Scientist: The target is an ABM domain-containing protein from Micromonosporaceae: MLTLINEFTVTGDVDEFLAVLEDFNKYMSTQPGSGGYRLLRSTRRPGVFVELADWESAEAHQAAVRSEGFLPLVARLRPLVEKSVPDLYETLRVEETVAG

The starting antibody Fv is: VH: EVQLQESGPSLVKPSQTLSLTCSVTGDSLSWDLWSWIRKFPGNKLEYMGYIILFDITHYHPSLKSRISITRDTSKNQYYLQLNSVTTEDTATYYCASIFDGVWGAGTTVTVSS VL: DIVLTQSPATLSVTPGDSVSLSCRASQSVKKFLHWYQQKSHESPRLLIKYDNKLASGIPSRFSGSGSGTDFTLSINSVETEDFGMYFCQQFLTAPLTFGGGTKLEIK

Predicted structure:
Amino acid sequence: MLTLINEFTVTGDVDEFLAVLEDFNKYMSTQPGSGGYRLLRSTRRPGVFVELADWESAEAHQAAVRSEGFLPLVARLRPLVEKSVPDLYETLRVEETVAG
Amino acid sequence: EVQLQESGPSLVKPSQTLSLTCSVTGDSLSWDLWSWIRKFPGNKLEYMGYIILFDITHYHPSLKSRISITRDTSKNQYYLQLNSVTTEDTATYYCASIFDGVWGAGTTVTVSS
Amino acid sequence: DIVLTQSPATLSVTPGDSVSLSCRASQSVKKFLHWYQQKSHESPRLLIKYDNKLASGIPSRFSGSGSGTDFTLSINSVETEDFGMYFCQQFLTAPLTFGGGTKLEIK
Repeated sequence: MLTLINEFTVTGDVDEFLAVLEDFNKYMSTQPGSGGYRLLRSTRRPGVFVELADWESAEAHQAAVRSEGFLPLVARLRPLVEKSVPDLYETLRVEETVAG
Repeated sequence: EVQLQESGPSLVKPSQTLSLTCSVTGDSLSWDLWSWIRKFPGNKLEYMGYIILFDITHYHPSLKSRISITRDTSKNQYYLQLNSVTTEDTATYYCASIFDGVWGAGTTVTVSS
Repeated sequence: DIVLTQSPATLSVTPGDSVSLSCRASQSVKKFLHWYQQKSHESPRLLIKYDNKLASGIPSRFSGSGSGTDFTLSINSVETEDFGMYFCQQFLTAPLTFGGGTKLEIK
């Protein structure tokens, strides 16, 4: 299981960005090997968001990026954000603390 | 401001590999379609392929068997290799970022013995 | 492959005329169409991005409109520096494709 992390700094309309990103995330979630996603908003930096998306493998992510529906979605997203450089990460450690 | 510049040989012999470099300045190799496009004598444009983040590529089906596009993010460059060239590959070669619509100056490559 | 058909192939005008250039797609490309200008011995210059948005640094006499399959580049009051080749390019579906171009020339 790998996690894609992508930070967006929105330069366009935030509501439009959220709508486009929702379409993007829904599409990618239908692709083989998708493990779902979370979208986070920075508490300190207005217009900054982080997407975390799980993938079973790098190959599954690559196949999703090569899929026919990918290009138009990233083309819609590109003008709304500063350029970003996402990356895939291995999970090295998971620990949960239960308080009660 | 994003700028792209092609470099490489202007003359290549038939059956050899054409190798070109695109140097990108003013921005990193981000989410765009980092493309190679060529213009033949007679002014016809042909999309050749692109590379995006994670080294994911798309190639025009007619070139798929002999084209390779790669990148080096530490140098902020991406590359074209076209194997087994013939005189029909004589063209002006451009690198371009598609979403931003920025093209390099172009480099003319002649394939001749 | 999505075929882009530009018309007319050549358009001869006098400076000051207003003109429209056509690009028709064989299937909808939505708004994923760019218009470029290319003069002799120069690289293409982006004029209109995403169907109808004026690119940075481009004079407001240029405008674009489209319906997903039928696109128009308009030049209001052509200036002498506007003569050259114009082409459209779609980026909805790979392989990316280009129109054959319209040459804008002085009458």

Colleague: Every structure and every verdict on binding here is computed, not measured.

Scientist: Numbering sequentially along each chain, what does heavy-chain Ile56Val do in CDR-H2?

Colleague: It is favored by the calculation and becomes the current lead. The shorter valine still rests against target Gln62, Val65 and Arg66. Heavy-chain Phe54 gains a backbone hydrogen bond to target Gln62, while heavy-chain Thr57 loses its own to target Arg66. The loop may settle differently, but that trade doesn't clearly explain the gain.

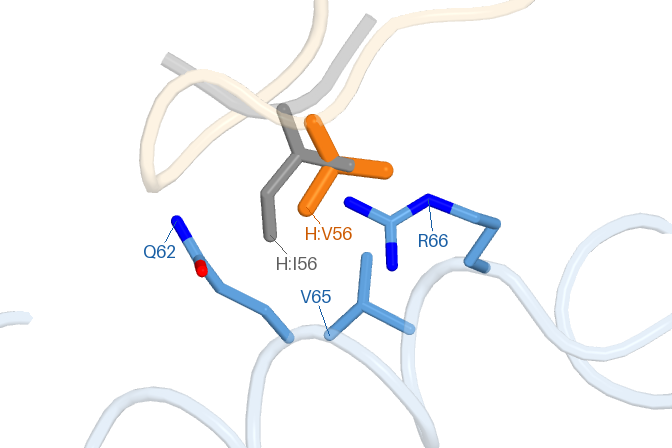
Heavy-chain Ile56Val, with the old side chain gray, the new one orange, and target Gln62, Val65 and Arg66 blue. In every panel, a dashed line is a polar contact in that particular model; the text follows the consensus of the predictions, so the two can differ.

Scientist: What about heavy-chain Trp31Leu, in CDR-H1?

Colleague: The calculation rates it about the same, so tryptophan stays. Leucine keeps target Val74, gives up target Phe70 and Pro86, and adds a backbone hydrogen bond to target Arg78, which may offset the lost ring packing.

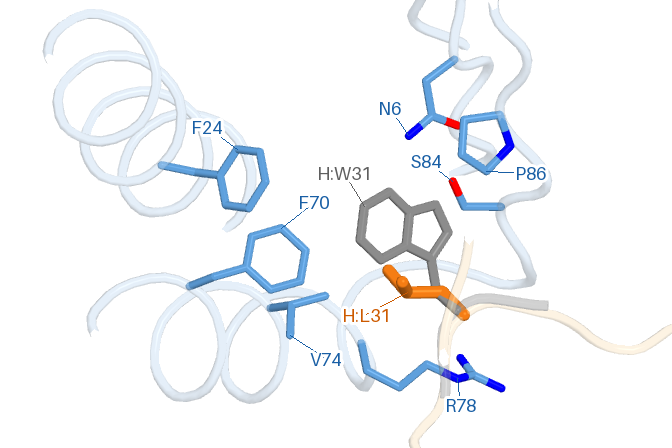
Heavy-chain Trp31Leu among target residues including Phe70, Val74, Arg78 and Pro86.

Scientist: And heavy-chain Ser28His/Ile52Asp with light-chain Tyr50Phe?

Colleague: That variant is strongly disfavored. Heavy-chain His28 reaches target Lys83, but heavy-chain Asp52 hardly meets target Val65 and Phe70, which isoleucine covers. Light-chain Phe50, lacking the hydroxyl, loses the hydrogen bond to the backbone of target Ala75, along with contact with target Pro79. A charge beside a hydrophobic patch and a missing hydrogen bond are both plausible costs, though neither is isolated.

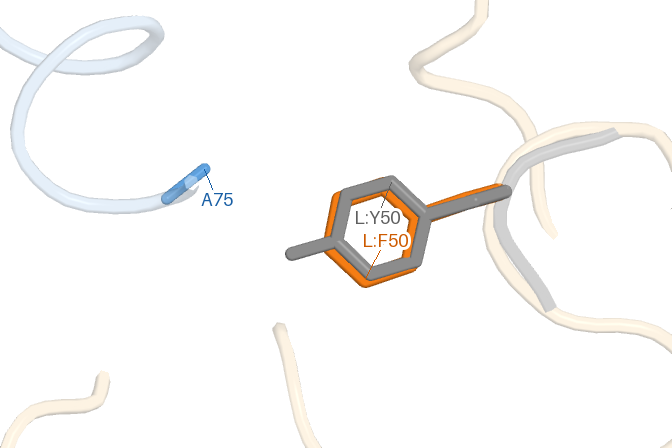
Light-chain Tyr50Phe beside target Ala75, with the old binder overlaid on the new pose.

Scientist: How does heavy-chain His58Ile fare?

Colleague: It comes out level and isn't kept. This CDR-H2 histidine has no stable target contact, and isoleucine only grazes target Arg66, so the position seems peripheral.

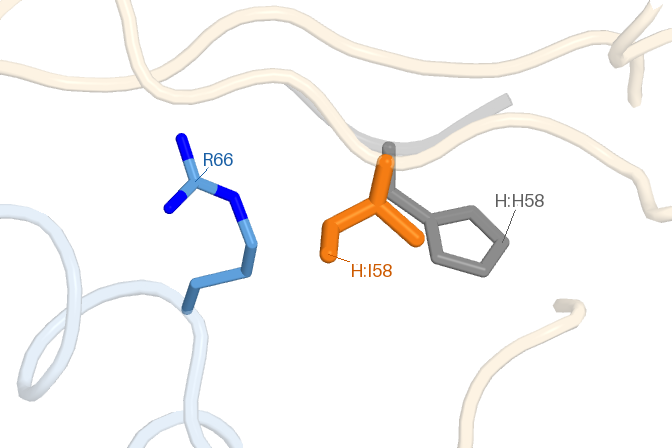
Heavy-chain His58Ile near target Arg66.

Scientist: What happens with light-chain Leu92Tyr, in CDR-L3?

Colleague: The calculation has no real preference, and leucine remains. Either side chain lies against target Pro72. Aromatic rings often pair well with proline, but leucine apparently does as much here.

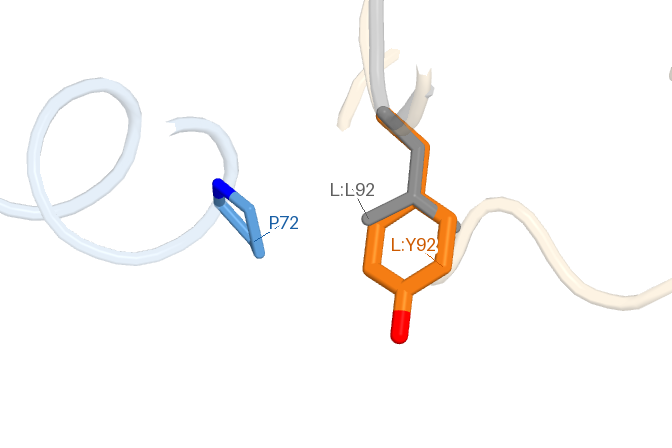
Light-chain Leu92Tyr beside target Pro72.

Scientist: What of heavy-chain Leu29His/Phe54Leu with light-chain Ala94Asn?

Colleague: The calculation favors this variant, and all three mutations enter the current lead. Where heavy-chain Leu29 only brushes target Val85, histidine lies against target Arg78 and hydrogen-bonds to it. Heavy-chain Leu54 retains target His61, Asp87 and Leu88, but loses target Leu4 and Pro86 and the backbone bond to target Gln62. Light-chain Asn94, like alanine, scarcely reaches target Leu71.

Elsewhere, heavy-chain Thr57 regains its bond to target Arg66, and heavy-chain Asp100 loses its salt bridge to target Lys83. Histidine's ability to both pack and hydrogen-bond is an appealing explanation, but the credit belongs to the group.

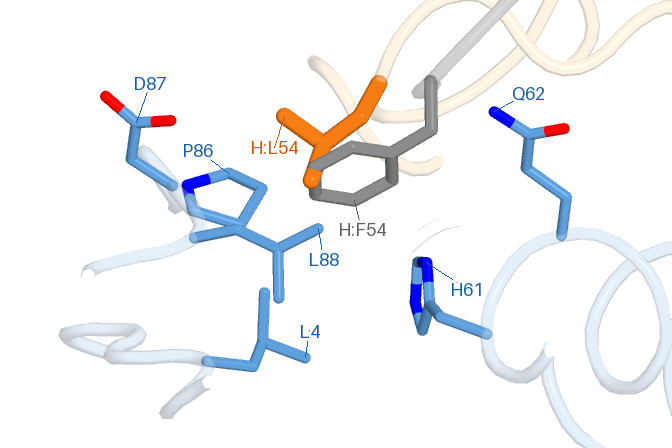
Heavy-chain Phe54Leu with target Leu4, His61, Gln62, Pro86, Asp87 and Leu88.

Scientist: Does light-chain Thr93Ser matter?

Colleague: It is neither favored nor disfavored, so threonine stays. Both residues merely skim target Leu71, suggesting that threonine's methyl group contributes little.

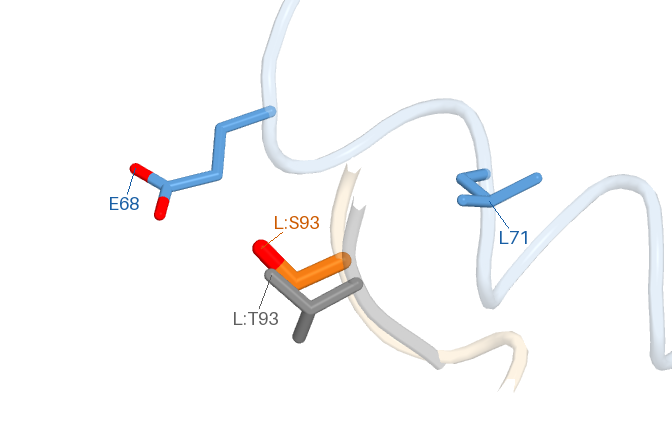
Light-chain Thr93Ser near target Glu68 and Leu71.

Scientist: And light-chain Leu92Phe?

Colleague: It ties with the current lead and is set aside. Phenylalanine meets target Pro72 just as leucine and tyrosine do, so this contact seems to accept several sizeable side chains.

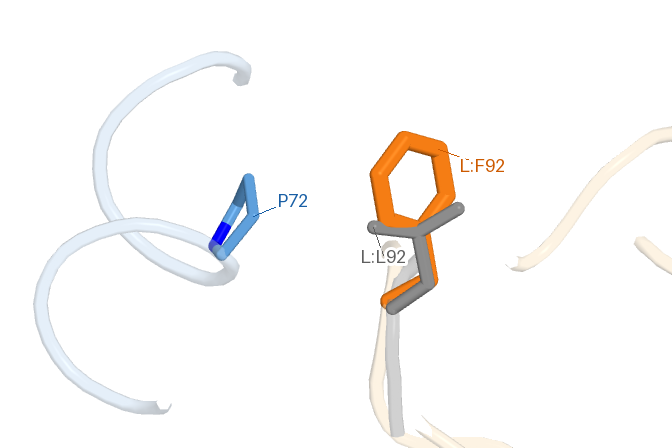
Light-chain Leu92Phe beside target Pro72.

Scientist: How about heavy-chain Ser30Ile/Phe99Val/Asp100Trp?

Colleague: The calculation disfavors it by a wide margin. Heavy-chain Ile30 cannot make serine's hydrogen bond to the backbone of target Ser84. In CDR-H3, Val99 keeps target Ala75 and Arg78 but falls short of target Leu71 and Val74, while heavy-chain Trp100 replaces a salt bridge to target Arg78 with simple packing. Losing hydrophobic coverage and charge pairing probably hurts, though the individual costs can't be separated.

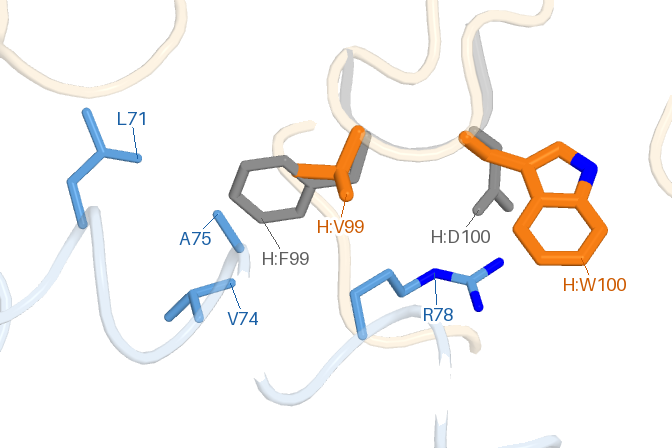
Heavy-chain Phe99Val/Asp100Trp with target Leu71, Val74, Ala75 and Arg78.

Scientist: What does heavy-chain Val56Tyr give?

Colleague: About the same predicted result, so valine is retained. Tyrosine keeps target Gln62 and Val65, leaves target Arg66, and reaches target His61 with a hydrogen bond. Heavy-chain His29 also gains a bond to the backbone of target Glu82. The gains and losses may simply balance.

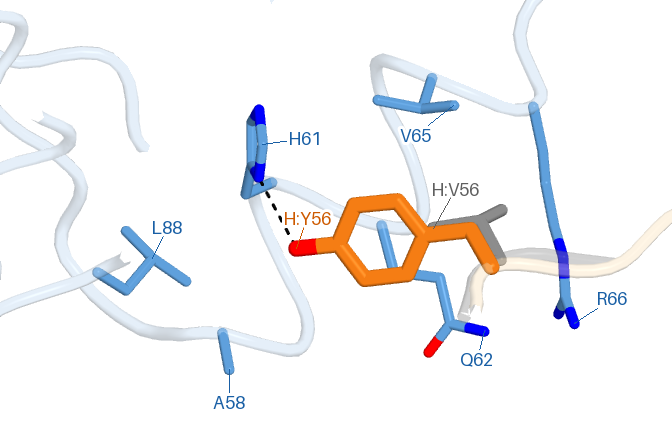
Heavy-chain Val56Tyr among target residues including His61, Gln62, Val65 and Arg66.

Scientist: And heavy-chain Ser30Thr?

Colleague: The calculation is indifferent, and serine stays. Threonine preserves the hydroxyl and its bond to the backbone of target Ser84. It also contacts target Pro86, to no evident benefit.

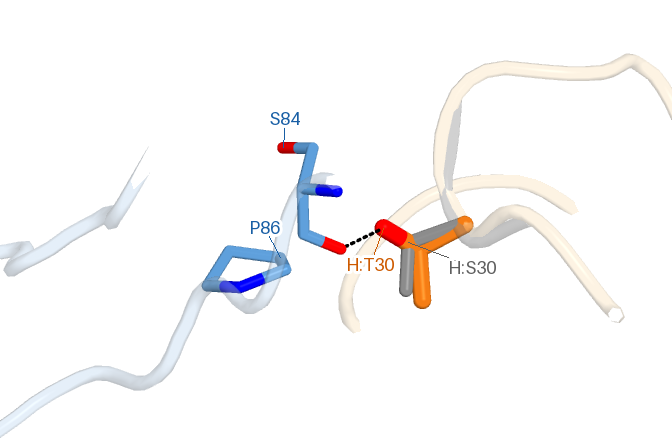
Heavy-chain Ser30Thr beside target Ser84 and Pro86.

Scientist: How does heavy-chain Ser30Trp/Phe99Tyr with light-chain Tyr50Asp compare?

Colleague: It is disfavored and dropped. Heavy-chain Trp30 trades serine's hydrogen bond for packing against target Phe8, Val81, Lys83 and Ser84. Heavy-chain Tyr99 loses target Leu71 and Val74, and light-chain Asp50 lets go of target Ala75 and Pro79. Light-chain Phe32 also parts from target Arg76. Poorer coverage of this helical stretch may outweigh what tryptophan adds, but no single mutation can be blamed.

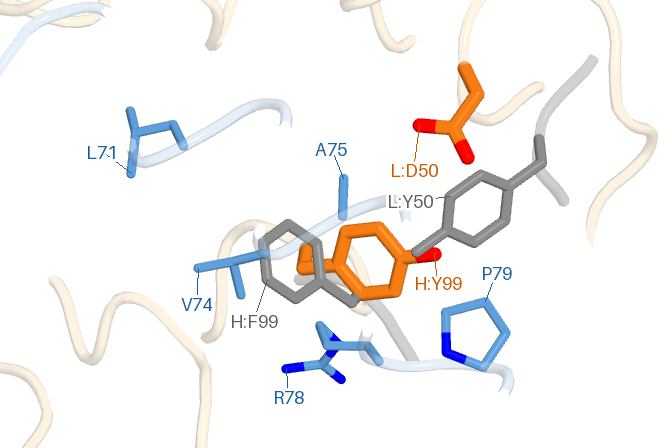
Heavy-chain Phe99Tyr and light-chain Tyr50Asp with target Leu71, Val74, Ala75, Arg78 and Pro79.

Scientist: What does heavy-chain Trp31Leu do on the current lead?

Colleague: Here it is favored by the calculation and carried forward. Tryptophan spreads across target Asn6, Phe8, Phe24, Val74, Leu77 and Ser84, hydrogen-bonding to the last. Leucine occupies a more compact, largely aliphatic patch of target Val74, Leu77, Val81 and Ser84. Alongside it, heavy-chain His29 gains a hydrogen bond to the backbone of target Glu82, and heavy-chain Ser30 adds one to target Ser84.

The same mutation is neutral before heavy-chain Leu29His/Phe54Leu and light-chain Ala94Asn arrive, so its value depends on context. Perhaps the smaller side chain lets a loop carrying histidine settle against the target's strand.

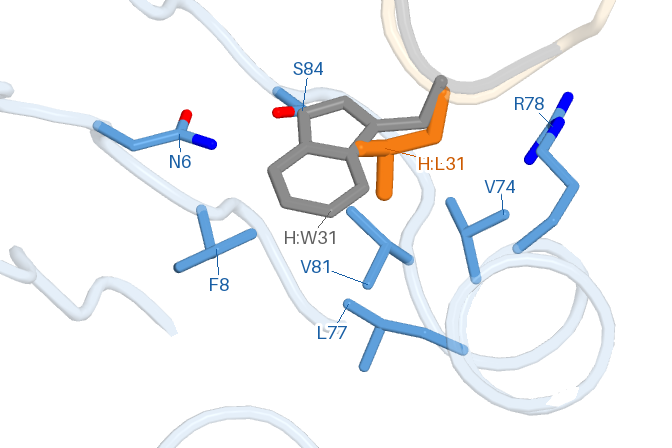
Heavy-chain Trp31Leu among target residues including Phe8, Val74, Leu77, Val81 and Ser84.

Scientist: What about light-chain Leu96Arg?

Colleague: The calculation disfavors it, so leucine remains. Leucine's faint contact with target Leu71 disappears, and heavy-chain Ile52 loses target Val74. A long, charged side chain near the junction of the antibody chains might disturb neighboring loops, though the direct contacts explain little.

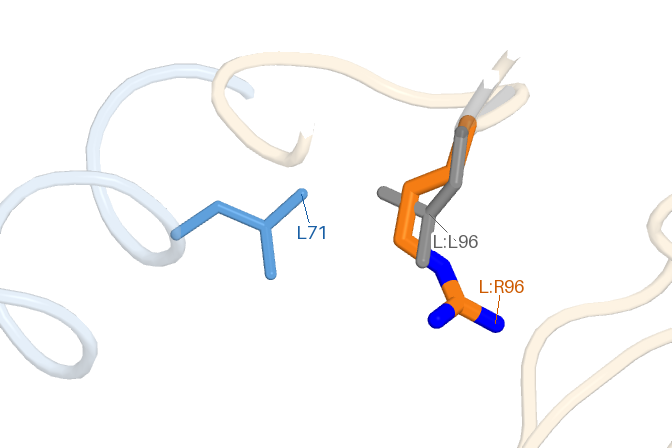
Light-chain Leu96Arg near target Leu71.

Scientist: And heavy-chain Ser30Ala?

Colleague: It makes no appreciable difference and isn't adopted. Alanine gives up the hydrogen bonds to target Ser84 but still nestles against it and target Pro86, while heavy-chain Leu54 loses target Leu88. The hydroxyl therefore looks dispensable when a small residue fills the space.

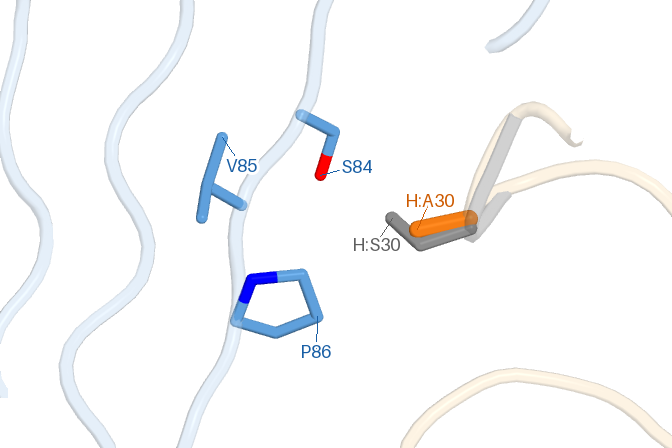
Heavy-chain Ser30Ala with target Ser84, Val85 and Pro86.

Scientist: What happens with heavy-chain Ser30Arg/Leu33Pro and light-chain Asn94Ser?

Colleague: That combination is heavily disfavored. Heavy-chain Arg30 leaves target Ser84 and Pro86 without finding a stable partner. Heavy-chain Pro33 keeps only a trace of leucine's contact with target Leu71, and light-chain Ser94 loses asparagine's marginal one. Heavy-chain His29 also loses its hydrogen bond to target Arg78. Arginine's bulk or proline's restricted backbone could be reshaping CDR-H1.

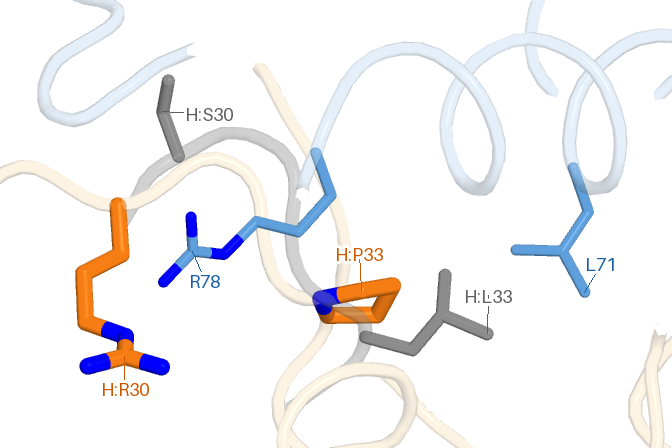
Heavy-chain Ser30Arg/Leu33Pro with target Leu71 and Arg78, the old binder superimposed on the new pose.

Scientist: And heavy-chain Ser30Arg/Asp32Tyr with light-chain Leu96Phe?

Colleague: The calculation strongly disfavors it, and the current lead stands. Heavy-chain Arg30 abandons target Ser84 and brings its positive charge close to target Arg78, just as heavy-chain Tyr32 removes a salt bridge to that residue. Heavy-chain His29 loses its hold on target Val81. Light-chain Phe96 makes fuller contact with target Leu71, but poor electrostatics around target Arg78 may outweigh that.

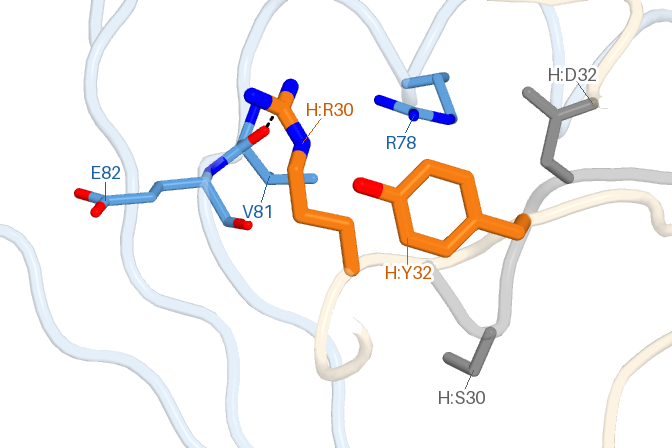
Heavy-chain Ser30Arg/Asp32Tyr with target Arg78, Val81 and Glu82, the old binder overlaid on the new pose.

Scientist: Which design is best overall?

Colleague: The one carrying heavy-chain Leu29His/Trp31Leu/Phe54Leu/Ile56Val and light-chain Ala94Asn. It is strongly favored over the start, and its interface is predicted with confidence.

Its sequences are: VH: EVQLQESGPSLVKPSQTLSLTCSVTGDSHSLDLWSWIRKFPGNKLEYMGYIILLDVTHYHPSLKSRISITRDTSKNQYYLQLNSVTTEDTATYYCASIFDGVWGAGTTVTVSS VL: DIVLTQSPATLSVTPGDSVSLSCRASQSVKKFLHWYQQKSHESPRLLIKYDNKLASGIPSRFSGSGSGTDFTLSINSVETEDFGMYFCQQFLTNPLTFGGGTKLEIK

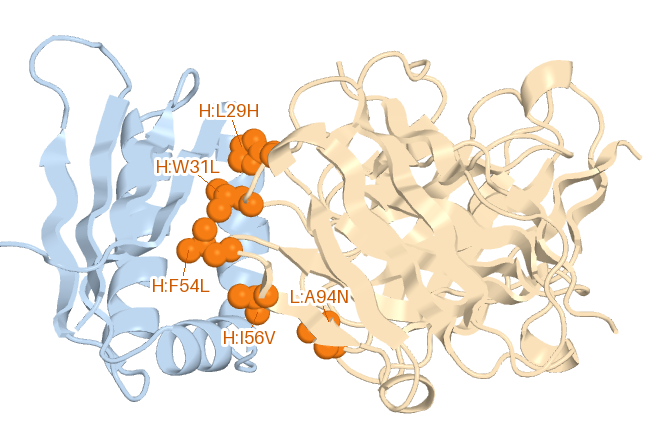
The whole final complex, with the target pale blue, the binder pale orange and side chains that differ from the start as orange spheres.

Scientist: So what does this target want from a binder?

Colleague: The predictions favor hydrophobic coverage of its helical face. Heavy-chain Phe99 spans target Leu71, Val74 and Ala75, supported by heavy-chain Leu33 and Ile52, while heavy-chain Leu31, in the final background, suits target Val74, Leu77 and Val81. Light-chain Phe32, Tyr50 and Phe91 surround target Ala75, with the tyrosine bonding to its backbone. Leucine, phenylalanine or tyrosine at light-chain 92 serves for target Pro72. In CDR-H2, Leu53 covers target Val65 and Phe70, Leu54 meets target Pro86 through Leu88, and position 56 prefers valine to isoleucine, with tyrosine matching valine.

They also favor polar and acidic partners for target Arg78: salt bridges from heavy-chain Asp32 and Asp100, and a hydrogen bond from heavy-chain His29, which also engages the backbone of target Val81 and Glu82. Beside target Ser84, heavy-chain 30 does well with a small residue, whether serine, threonine or alanine.

The predictions argue against arginine at light-chain 96. Less certainly, because those mutations come in groups, they discourage bulk or positive charge at heavy-chain 30, proline at heavy-chain 33, aspartate at heavy-chain 52, replacing heavy-chain Phe99 or light-chain Tyr50, and removing the acids that pair with target Arg78.